Target, an oxidized purine nucleoside triphosphate hydrolase from the Parcubacteria group (possibly one domain of it): MVQTIQSLCIQLKRRRCVETIRMTVCFPLTGTHIWLGKKKRSFGSGLWNGFGGRQKLGETIRETAKRESHEEAGIMLIRMKRVAVIRFVFRQTRIACEVHYHLSTQWRGVPVETEEMFPAIFEIDDIPYGTMWPADKLYLPVVLSGGLWVGTCIYSDPVKRRLIRLDLSETKRLPY

Starting design, a 65-residue minibinder: MSKELREKLEEFFKREGDSEEYKKEKNQLIPEAVKEIQKAGRKSLSFGSEEEFWEFVKELLKKEE

Here is the predicted structure of the unmutated complex.
């Protein structure tokens, strides 16, 4: 089997996407625990995720991560490390989301319920993957294990959420 | 791969089911298997489906005998 399959996926991604939305997701960690929020509305409603959202004009990625974590869970991030950049492509809508993932080990406050999210803490070994996006059980263990990662994830559409492809590669430096 | 994880995976591969308990077990085994793939020095992961992932894990088990 030749490496042409991976090259073709990259070419299809380039040709099919009309719009790229830059976003952040942050996972607050303490010991062997991770905070997640169950989205109450909008994109991904009903699923657990980290805290984040769309970058606003004029924001850095770091500023976006801080603002979104405060808006969604009432916490003020102090220490965070960007650990992955994954481009999510939705084939049927031709929209791409470029998601910048952060892990945070220090913040002020305790995550609280907001109009956007219902927060809960989980053991890392008991993350509720069955009520998360389908690719999360594949990439999140990688993102949590250390190193820096880049990748592409192709879904059919944001409603059925059928996983078509996941590619991840370790890197020495994150792009962008 | 730990002996315990190998035994869990081998027992898991003997079964199939649709119960919520079976689905929960499957979802919790995937992260453990991903960690073992990373420990084996893999710097790239590429899968077109969950089934493709499980076939890769099965092949990894054969090679570690």
């Amino acid at each position: 089997m030749v490496q042409t399959i991976q090259s073709l996926c990259i070419q299809l991604k380039r040709r099919r996407c009309v719009e790229t939305i830059r976003m952040t997701v942050c996972f607050p960690l303490t010991g062997t625990h991770i905070w997640l929020g169950k989205k109450k509305r909008s994109f991904g409603s009903g699923l657990w995720n980290g805290f984040g959202g769309r970058q606003k004009l004029g924001e850095t990625i770091r500023e976006t991560a801080k603002r979104e974590s405060h808006e969604e869970a009432g916490i003020m991030l102090i220490r965070m490390k960007r650990v992955a950049v994954i481009r999510f492509v939705f084939r049927q809508t031709r929209i791409a989301c470029e998601v910048h993932y952060h892990l945070s080990t220090q913040w002020r406050g305790v995550p609280v319920e907001t109009e956007e999210m219902f927060p809960a803490i989980f053991e890392i070994d008991d993350i509720p993957y069955g009520t998360m996006w389908p690719a999360d059980k594949l990439y999140l263990p990688v993102v949590l294990s250390g190193g820096l990662w880049v990748g592409t994830c192709i879904y059919s559409d944001p409603v059925k959420r059928r996983l078509i492809r996941l590619d991840l590669s370790e890197t020495k430096r994150l792009p962008y | 791969m730990s002996k315990e994880l190998r035994e869990k995976l081998e027992e898991f591969f003997k079964r199939e089911g649709d119960s919520e308990e079976y689905k929960k077990e499957k979802n919790q085994l995937i992260p453990e298997a991903v960690k073992e793939i990373q420990k084996a020095g893999r710097k790239s992961l590429s899968f077109g489906s969950e089934e493709e992932f499980w076939e890769f894990v099965k092949e990894l088990l054969k090679k570690e005998e």

The site on the target combined a helical stretch (Lys137, Leu138, Pro141, Val142 and Ser145) with Trp149 and a strand running from Ile164 to Glu170. Loops contributed Asp125, Tyr129, Gly146 and Leu163, among others. Any residue numbered above 65 belongs to the target, and the rest mentioned here are the binder's. All structures were computed, and the effects on binding are estimates from them that have not been tested at the bench. Each trial was built on the best design so far, the reference, and compared with it.

In trial 1, with R42E and S46D, the binder was predicted to hold the target less firmly. The swaps put acidic side chains in a binder loop and the strand after it. Neither this variant nor the starting design settled into a reliable position on the target, so contacts could not explain the difference. The starting design remained the reference.

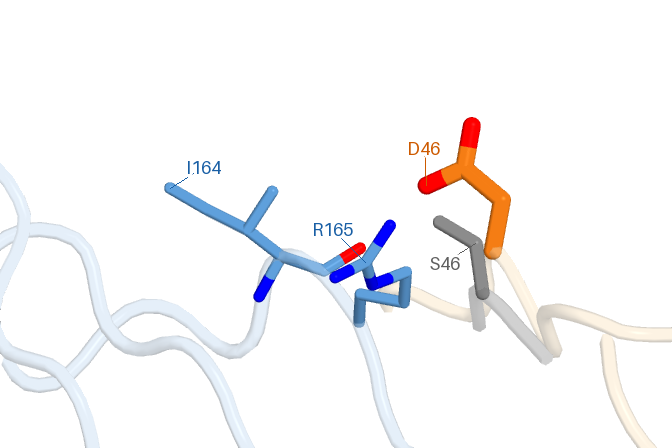
S46D near target Ile164 and Arg165, with the old binder laid onto the new pose; close-ups show the old side chain in gray, the new one in orange and target residues in blue. Here and below, any dashes link polar atoms that lie close in one sampled model; some don't hold up in repeat predictions, and the text doesn't count them.

In trial 2, V34L and Q38R in the binder's second helix were expected to raise affinity. A defined interface now appeared. Leu34 lay against the nonpolar target residues Leu138, Pro141 and Val142, while Arg38 rested on Trp149, hydrogen-bonded to Ser145 and formed a salt bridge with Glu170. Arginine plausibly suited this spot because it can lie along an aromatic ring and still offer a charge that glutamine lacks. The two contributions could not be separated, and both swaps were carried forward.

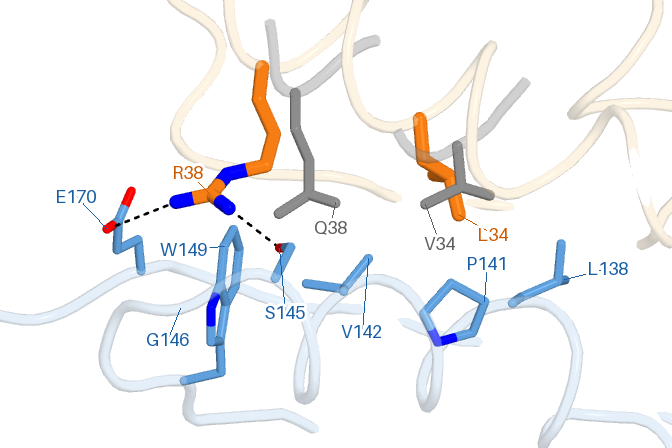
V34L and Q38R with target Leu138, Pro141, Val142, Ser145, Trp149 and Glu170.

According to the prediction, trial 3's L45F and W54L variant bound far better than the reference. On the binder's strand, Leu45 had touched target Leu168 and paired with its backbone. Phe45 kept the backbone hydrogen bond but set its ring against Val142 and Trp149, a good hydrophobic match. Position 54, in the third helix, had no lasting target contact before or after, although it could have acted through the fold.

Elsewhere, binder Pro31 gained packing with Tyr129 and Glu50 with Lys137, while the hydrogen bonds from Arg38 to Ser145 and Ser44 to Ser169 disappeared. The new ring was the most visible change, but the gain belonged to the pair, and both entered the reference.

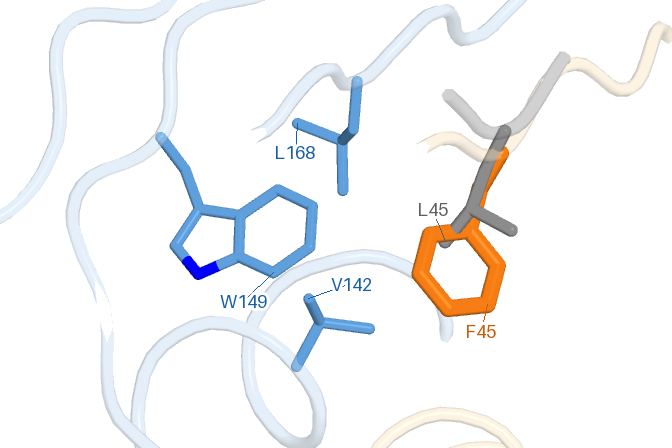
L45F with target Val142, Trp149 and Leu168.

Relative to that reference, L34Y with R38A in trial 4 probably bound far worse, as modelled, and the binder no longer had a dependable placement. Alanine could not supply Arg38's salt bridge to Glu170 or its hydrogen bond to the Gly146 backbone. Tyrosine may also have been too bulky for the patch where Leu34 sat. Neither swap was kept.

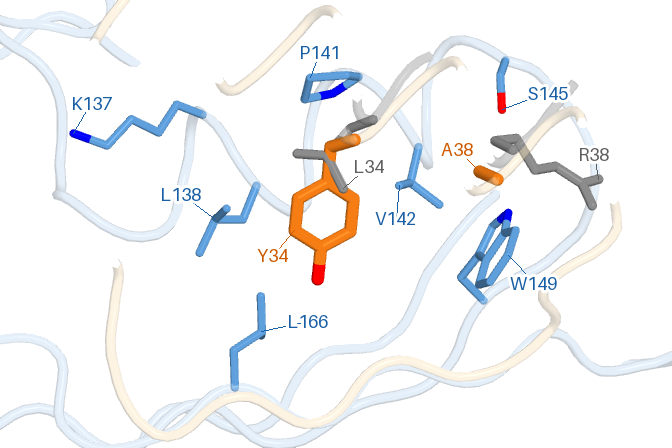
L34Y and R38A with target Leu138, Pro141, Val142, Ser145 and Trp149.

For trial 5, the model estimated that N27F and K43I greatly diminished binding. In the reference, Asn27 on the second helix touched Tyr129 and hydrogen-bonded to Lys137, while loop residue Lys43 held Glu170 through both backbone and charge. Hydrophobic replacements could not make those polar side-chain bonds, which may be why no convincing complex emerged. Both were dropped.

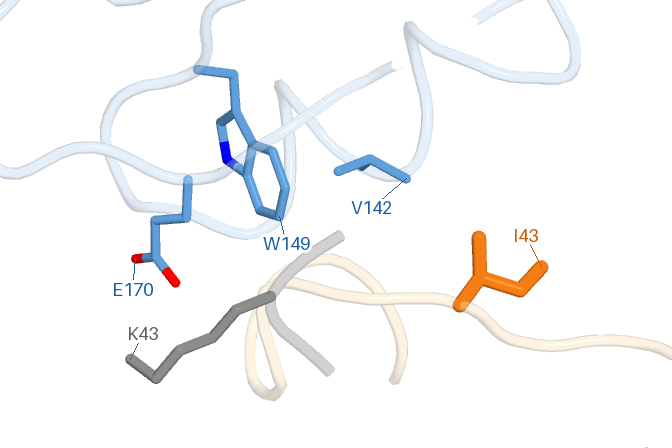
K43I with target Val142, Trp149 and Glu170, the variant laid onto the earlier design's pose.

With F47D and E50Y in trial 6, the modelled binder held the target much less firmly. Phe47 had paired its backbone with target Leu166, and Glu50 in the third helix had formed a salt bridge with Lys137. Aspartate is a poor strand former and tyrosine lacks the negative charge, so either might explain why the variant could not be placed with confidence. The reference stayed.

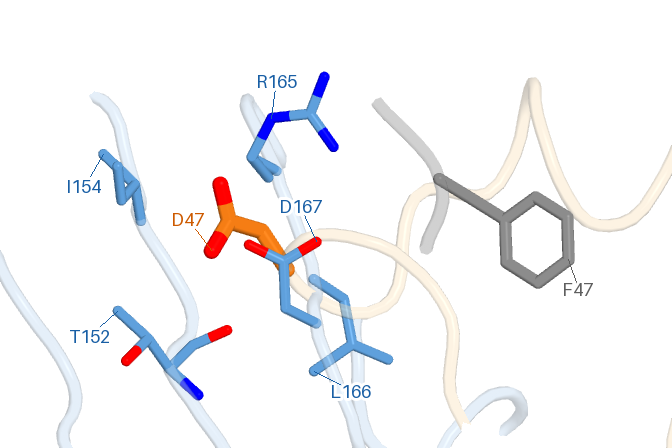
F47D with target Thr152, Ile154 and Arg165 to Asp167, the variant laid onto the earlier design's pose.

In trial 7, R38W and F47M were expected to lower affinity sharply, and the variant's position was again uncertain. Tryptophan removed the charge facing Glu170 and put a rigid ring in place of a flexible chain. Methionine could in principle keep the backbone bond to Leu166, but its own effect was not isolated. Both were discarded.

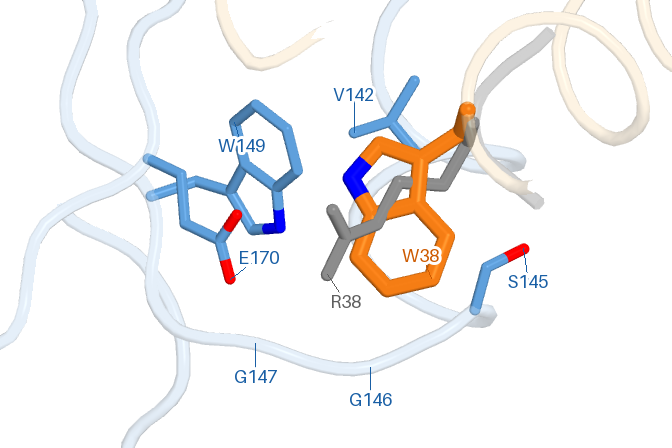
R38W with target Ser145, Gly146, Trp149 and Glu170.

The prediction for trial 8 had the N27S and R38M variant binding far worse than the reference. Met38 made nonpolar contact with Val142, Ser145 and Trp149, but lacked arginine's bonds to Gly146 and Glu170. The shorter Ser27 hardly reached Lys137 and no longer met Tyr129. Binder Ser44 picked up a contact with Ser169, yet packing apparently could not make up for the lost polar bonds, and the pair was set aside.

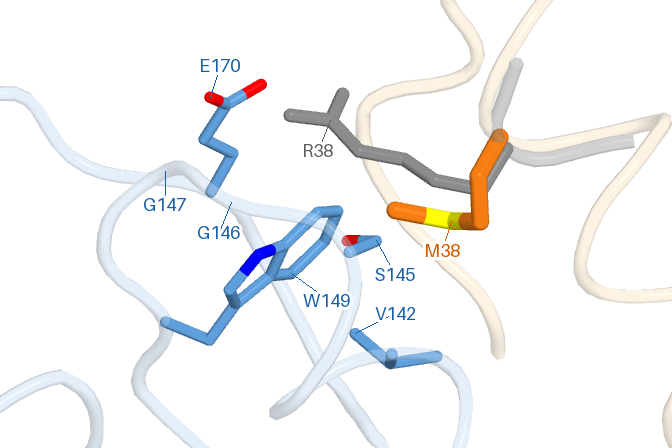
R38M with target Val142, Ser145, Trp149 and Glu170.

Compared with the reference, R38Y with G48V in trial 9 probably bound worse, by the model's estimate. Tyr38 packed broadly and hydrogen-bonded to both the Gly146 backbone and Glu170, though without a salt bridge. That partial imitation of arginine may explain why the drop was milder than in trial 8. Val48, like the loop glycine before it, only grazed target residues 163 to 165. The contacts of Leu34 with Val142, Ser46 with Arg165 and Phe53 with Leu138 were lost, and neither swap was retained.

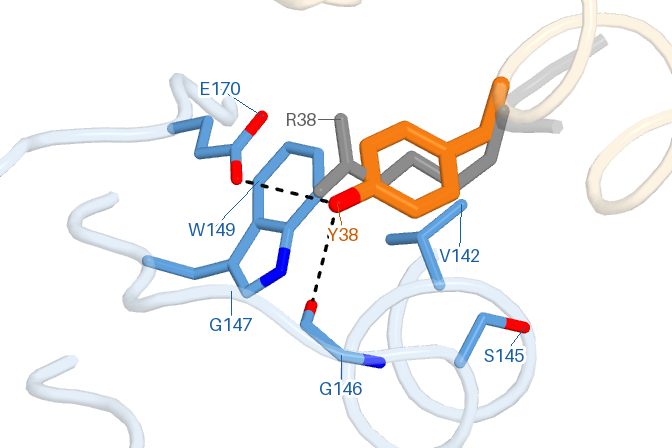
R38Y with target Val142, Gly146, Trp149 and Glu170.

In trial 10, R38P and F53Y were estimated to diminish binding severely, and no trustworthy arrangement remained to inspect. Proline removed arginine's reach and charge and may have distorted the second helix. Phe53, in the third helix, had rested on target Leu138, where an added hydroxyl could be costly to bury. The reference was unchanged.

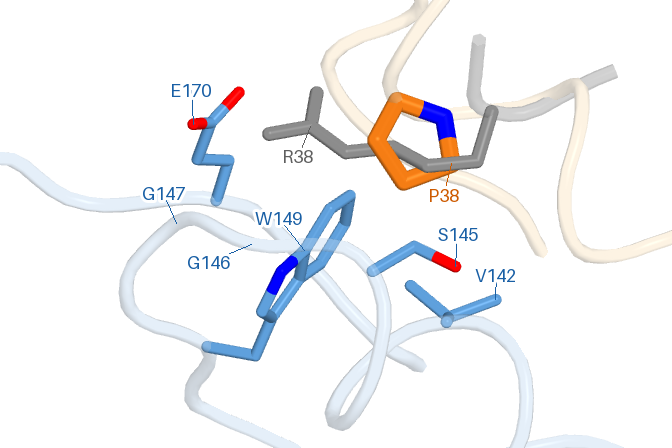
R38P with target Ser145, Gly146, Trp149 and Glu170.

With F45Y alone in trial 11, the binder was predicted to hold the target less firmly. Tyr45 still met Val142 and Trp149 and kept the backbone bond to Leu168, and the only contact lost was between Arg38 and Ser145. The contacts therefore explained little. A reasonable inference is that the hydroxyl was poorly accommodated in these nonpolar surroundings. Phe45 stayed.

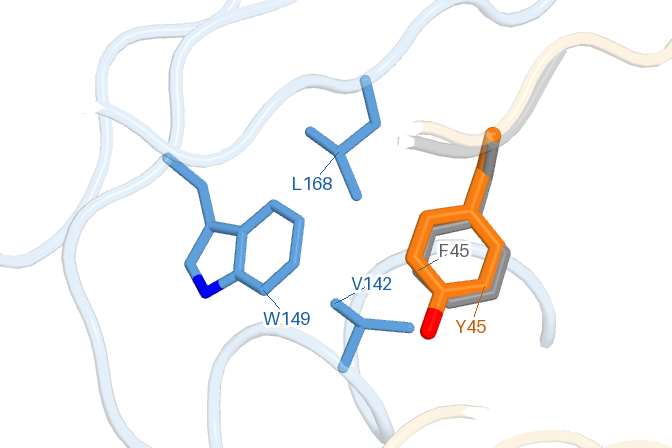
F45Y with target Val142, Trp149 and Leu168.

In trial 12, L34A was expected to raise affinity. Leucine had pressed against Leu138, Pro141 and Val142, whereas alanine only brushed them and Lys137. Its neighbors on the helix gained packing instead: Ile30 with Leu138, Pro31 with Lys137 and Arg38 with Val142. Arg38 lost its contact with Ser145, and Ser46 its hydrogen bond to Arg165. The smaller side chain may have let the helix sit more snugly as a whole, which would also fit the result with bulky tyrosine in trial 4. Ala34 joined the reference.

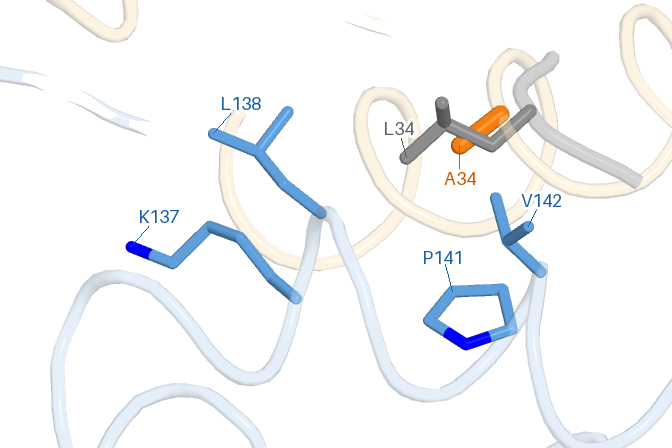
L34A with target Lys137, Leu138, Pro141 and Val142.

According to the prediction, the I30A and F45A variant of trial 13 bound far worse than the new reference. Ile30 had covered Lys137 and Leu138, and Phe45 had covered Val142 and Trp149. Trimming both presumably stripped hydrophobic support from the helix and the strand at once, and the binder found no clear seat. Neither was carried forward.

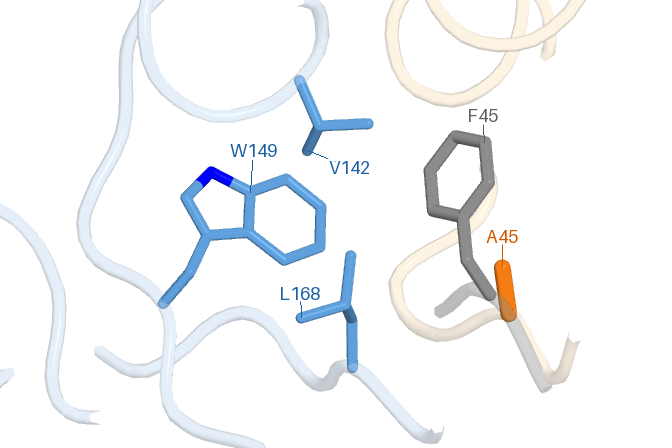
F45A with target Val142, Trp149 and Leu168.

Against the reference, K43Q with S49M in trial 14 probably bound far worse, as computed. Both were loop positions: Lys43 had lain against Glu170 and bonded to its backbone, while Ser49 had scarcely met Leu163. Losing a positive charge near Glu170 may have mattered, but glutamine could make the same backbone bond, so the contacts did not fully explain why the placement became unreliable. Both swaps were dropped.

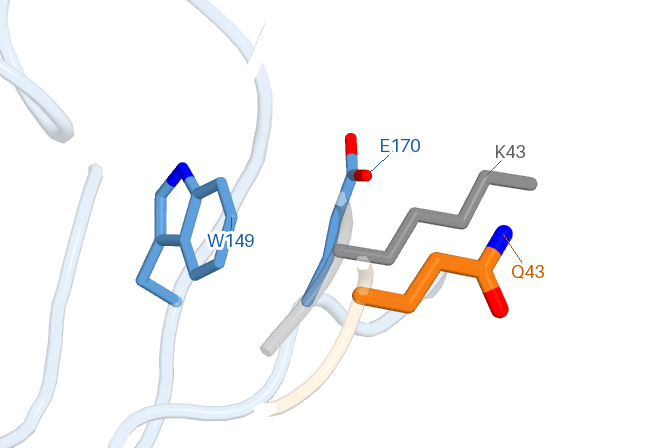
K43Q with target Trp149 and Glu170.

For trial 15, the model estimated that S46V and G48K strongly diminished binding. On the binder's strand, Ser46 had hydrogen-bonded to target Asp167, and valine could only lean against that acidic residue. Lys48 brought a positive charge close to target Arg165, where glycine had made almost no contact. A lost hydrogen bond and charge repulsion were both plausible costs, and the reference stood.

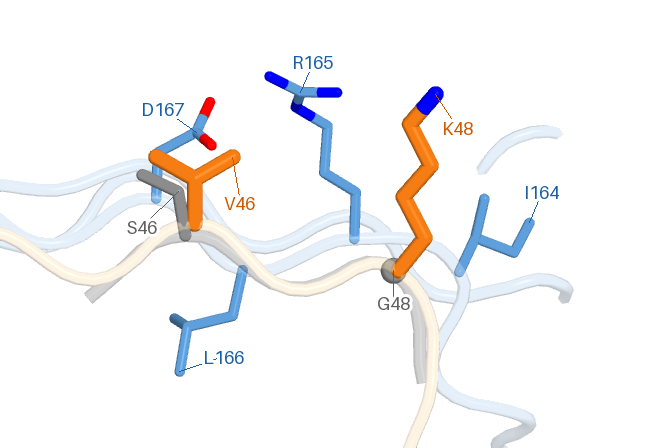
S46V and G48K with target Ile164, Arg165, Leu166 and Asp167.

With I30F and K39E in trial 16, the modelled binder held the target much less firmly. Both swaps were on the second helix. Phe30 still touched Lys137 but lost Leu138, suggesting that a flat ring fitted less well than branched isoleucine. Glu39 kept little of lysine's contact with Ser145 and reversed the charge there. Neither was adopted.

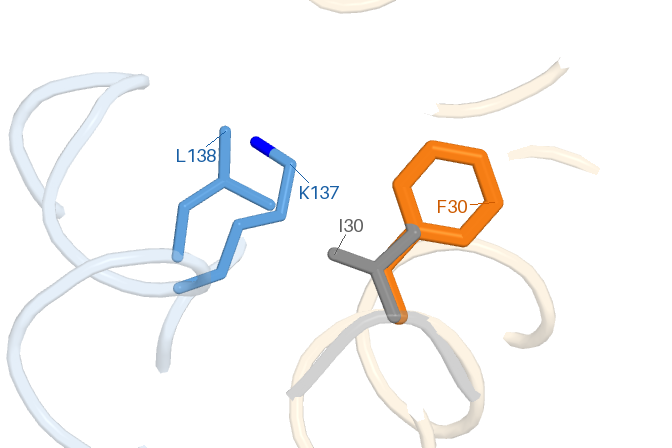
I30F with target Lys137 and Leu138.

In trial 17, P31V and F45R were expected to lower affinity greatly. Pro31 had nestled among Tyr129, Lys137 and Pro141, a fit that valine might not reproduce, and arginine put a charge where Phe45 had met Val142 and Trp149. The variant had no well-defined position, so these remained inferences from the old contacts. The reference was kept.

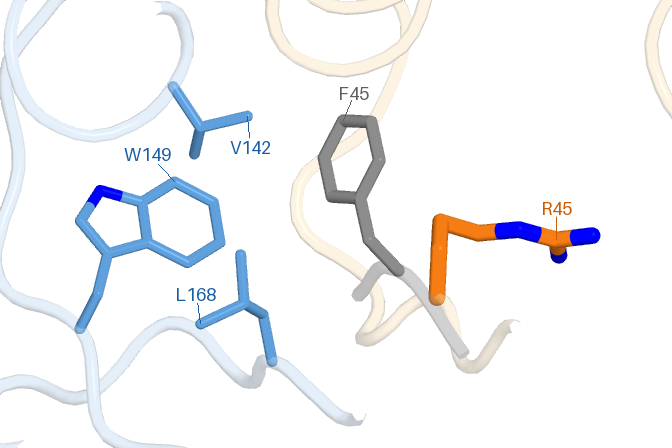
F45R with target Val142, Trp149 and Leu168.

The best design overall came from trial 12 and differed from the start by V34A, Q38R, L45F and W54L. It was predicted to bind far better than the starting design, with a confidently modelled interface.

Final sequence: MSKELREKLEEFFKREGDSEEYKKEKNQLIPEAAKEIRKAGRKSFSFGSEEEFLEFVKELLKKEE

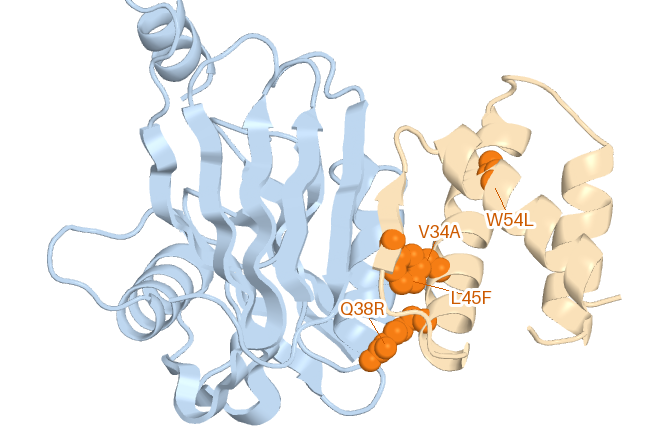
The whole final complex, with the target in pale blue, the binder in pale orange and the side chains that differ from the start as orange spheres.

The predictions favored a binder that paired with the target's strand while laying a helix over the neighboring nonpolar patch. Binder Lys43, Phe45 and Phe47 made backbone bonds to Glu170, Leu168 and Leu166, and the small, polar Ser46 bonded to Asp167. Position 45 did best with a plain aromatic ring against Val142 and Trp149, and position 38 with arginine, which combined packing with bonds to Gly146 and Glu170. Alanine was preferred over leucine at 34, with Ile30, Pro31 and Phe53 supplying the packing nearby. Asn27 and Glu50 served as polar partners for Lys137, and Lys35, which was never varied, formed a salt bridge with Asp125.

The clearest things to avoid, each shown by a single swap, were a hydroxyl on the ring at 45 and extra bulk at 34. With less certainty, because the swaps came in pairs, the predictions also disfavored replacing Arg38 or Lys43, resizing Ile30, shrinking or charging position 45, removing the polar partners of Lys137 and Asp167, and placing a positive charge beside target Arg165.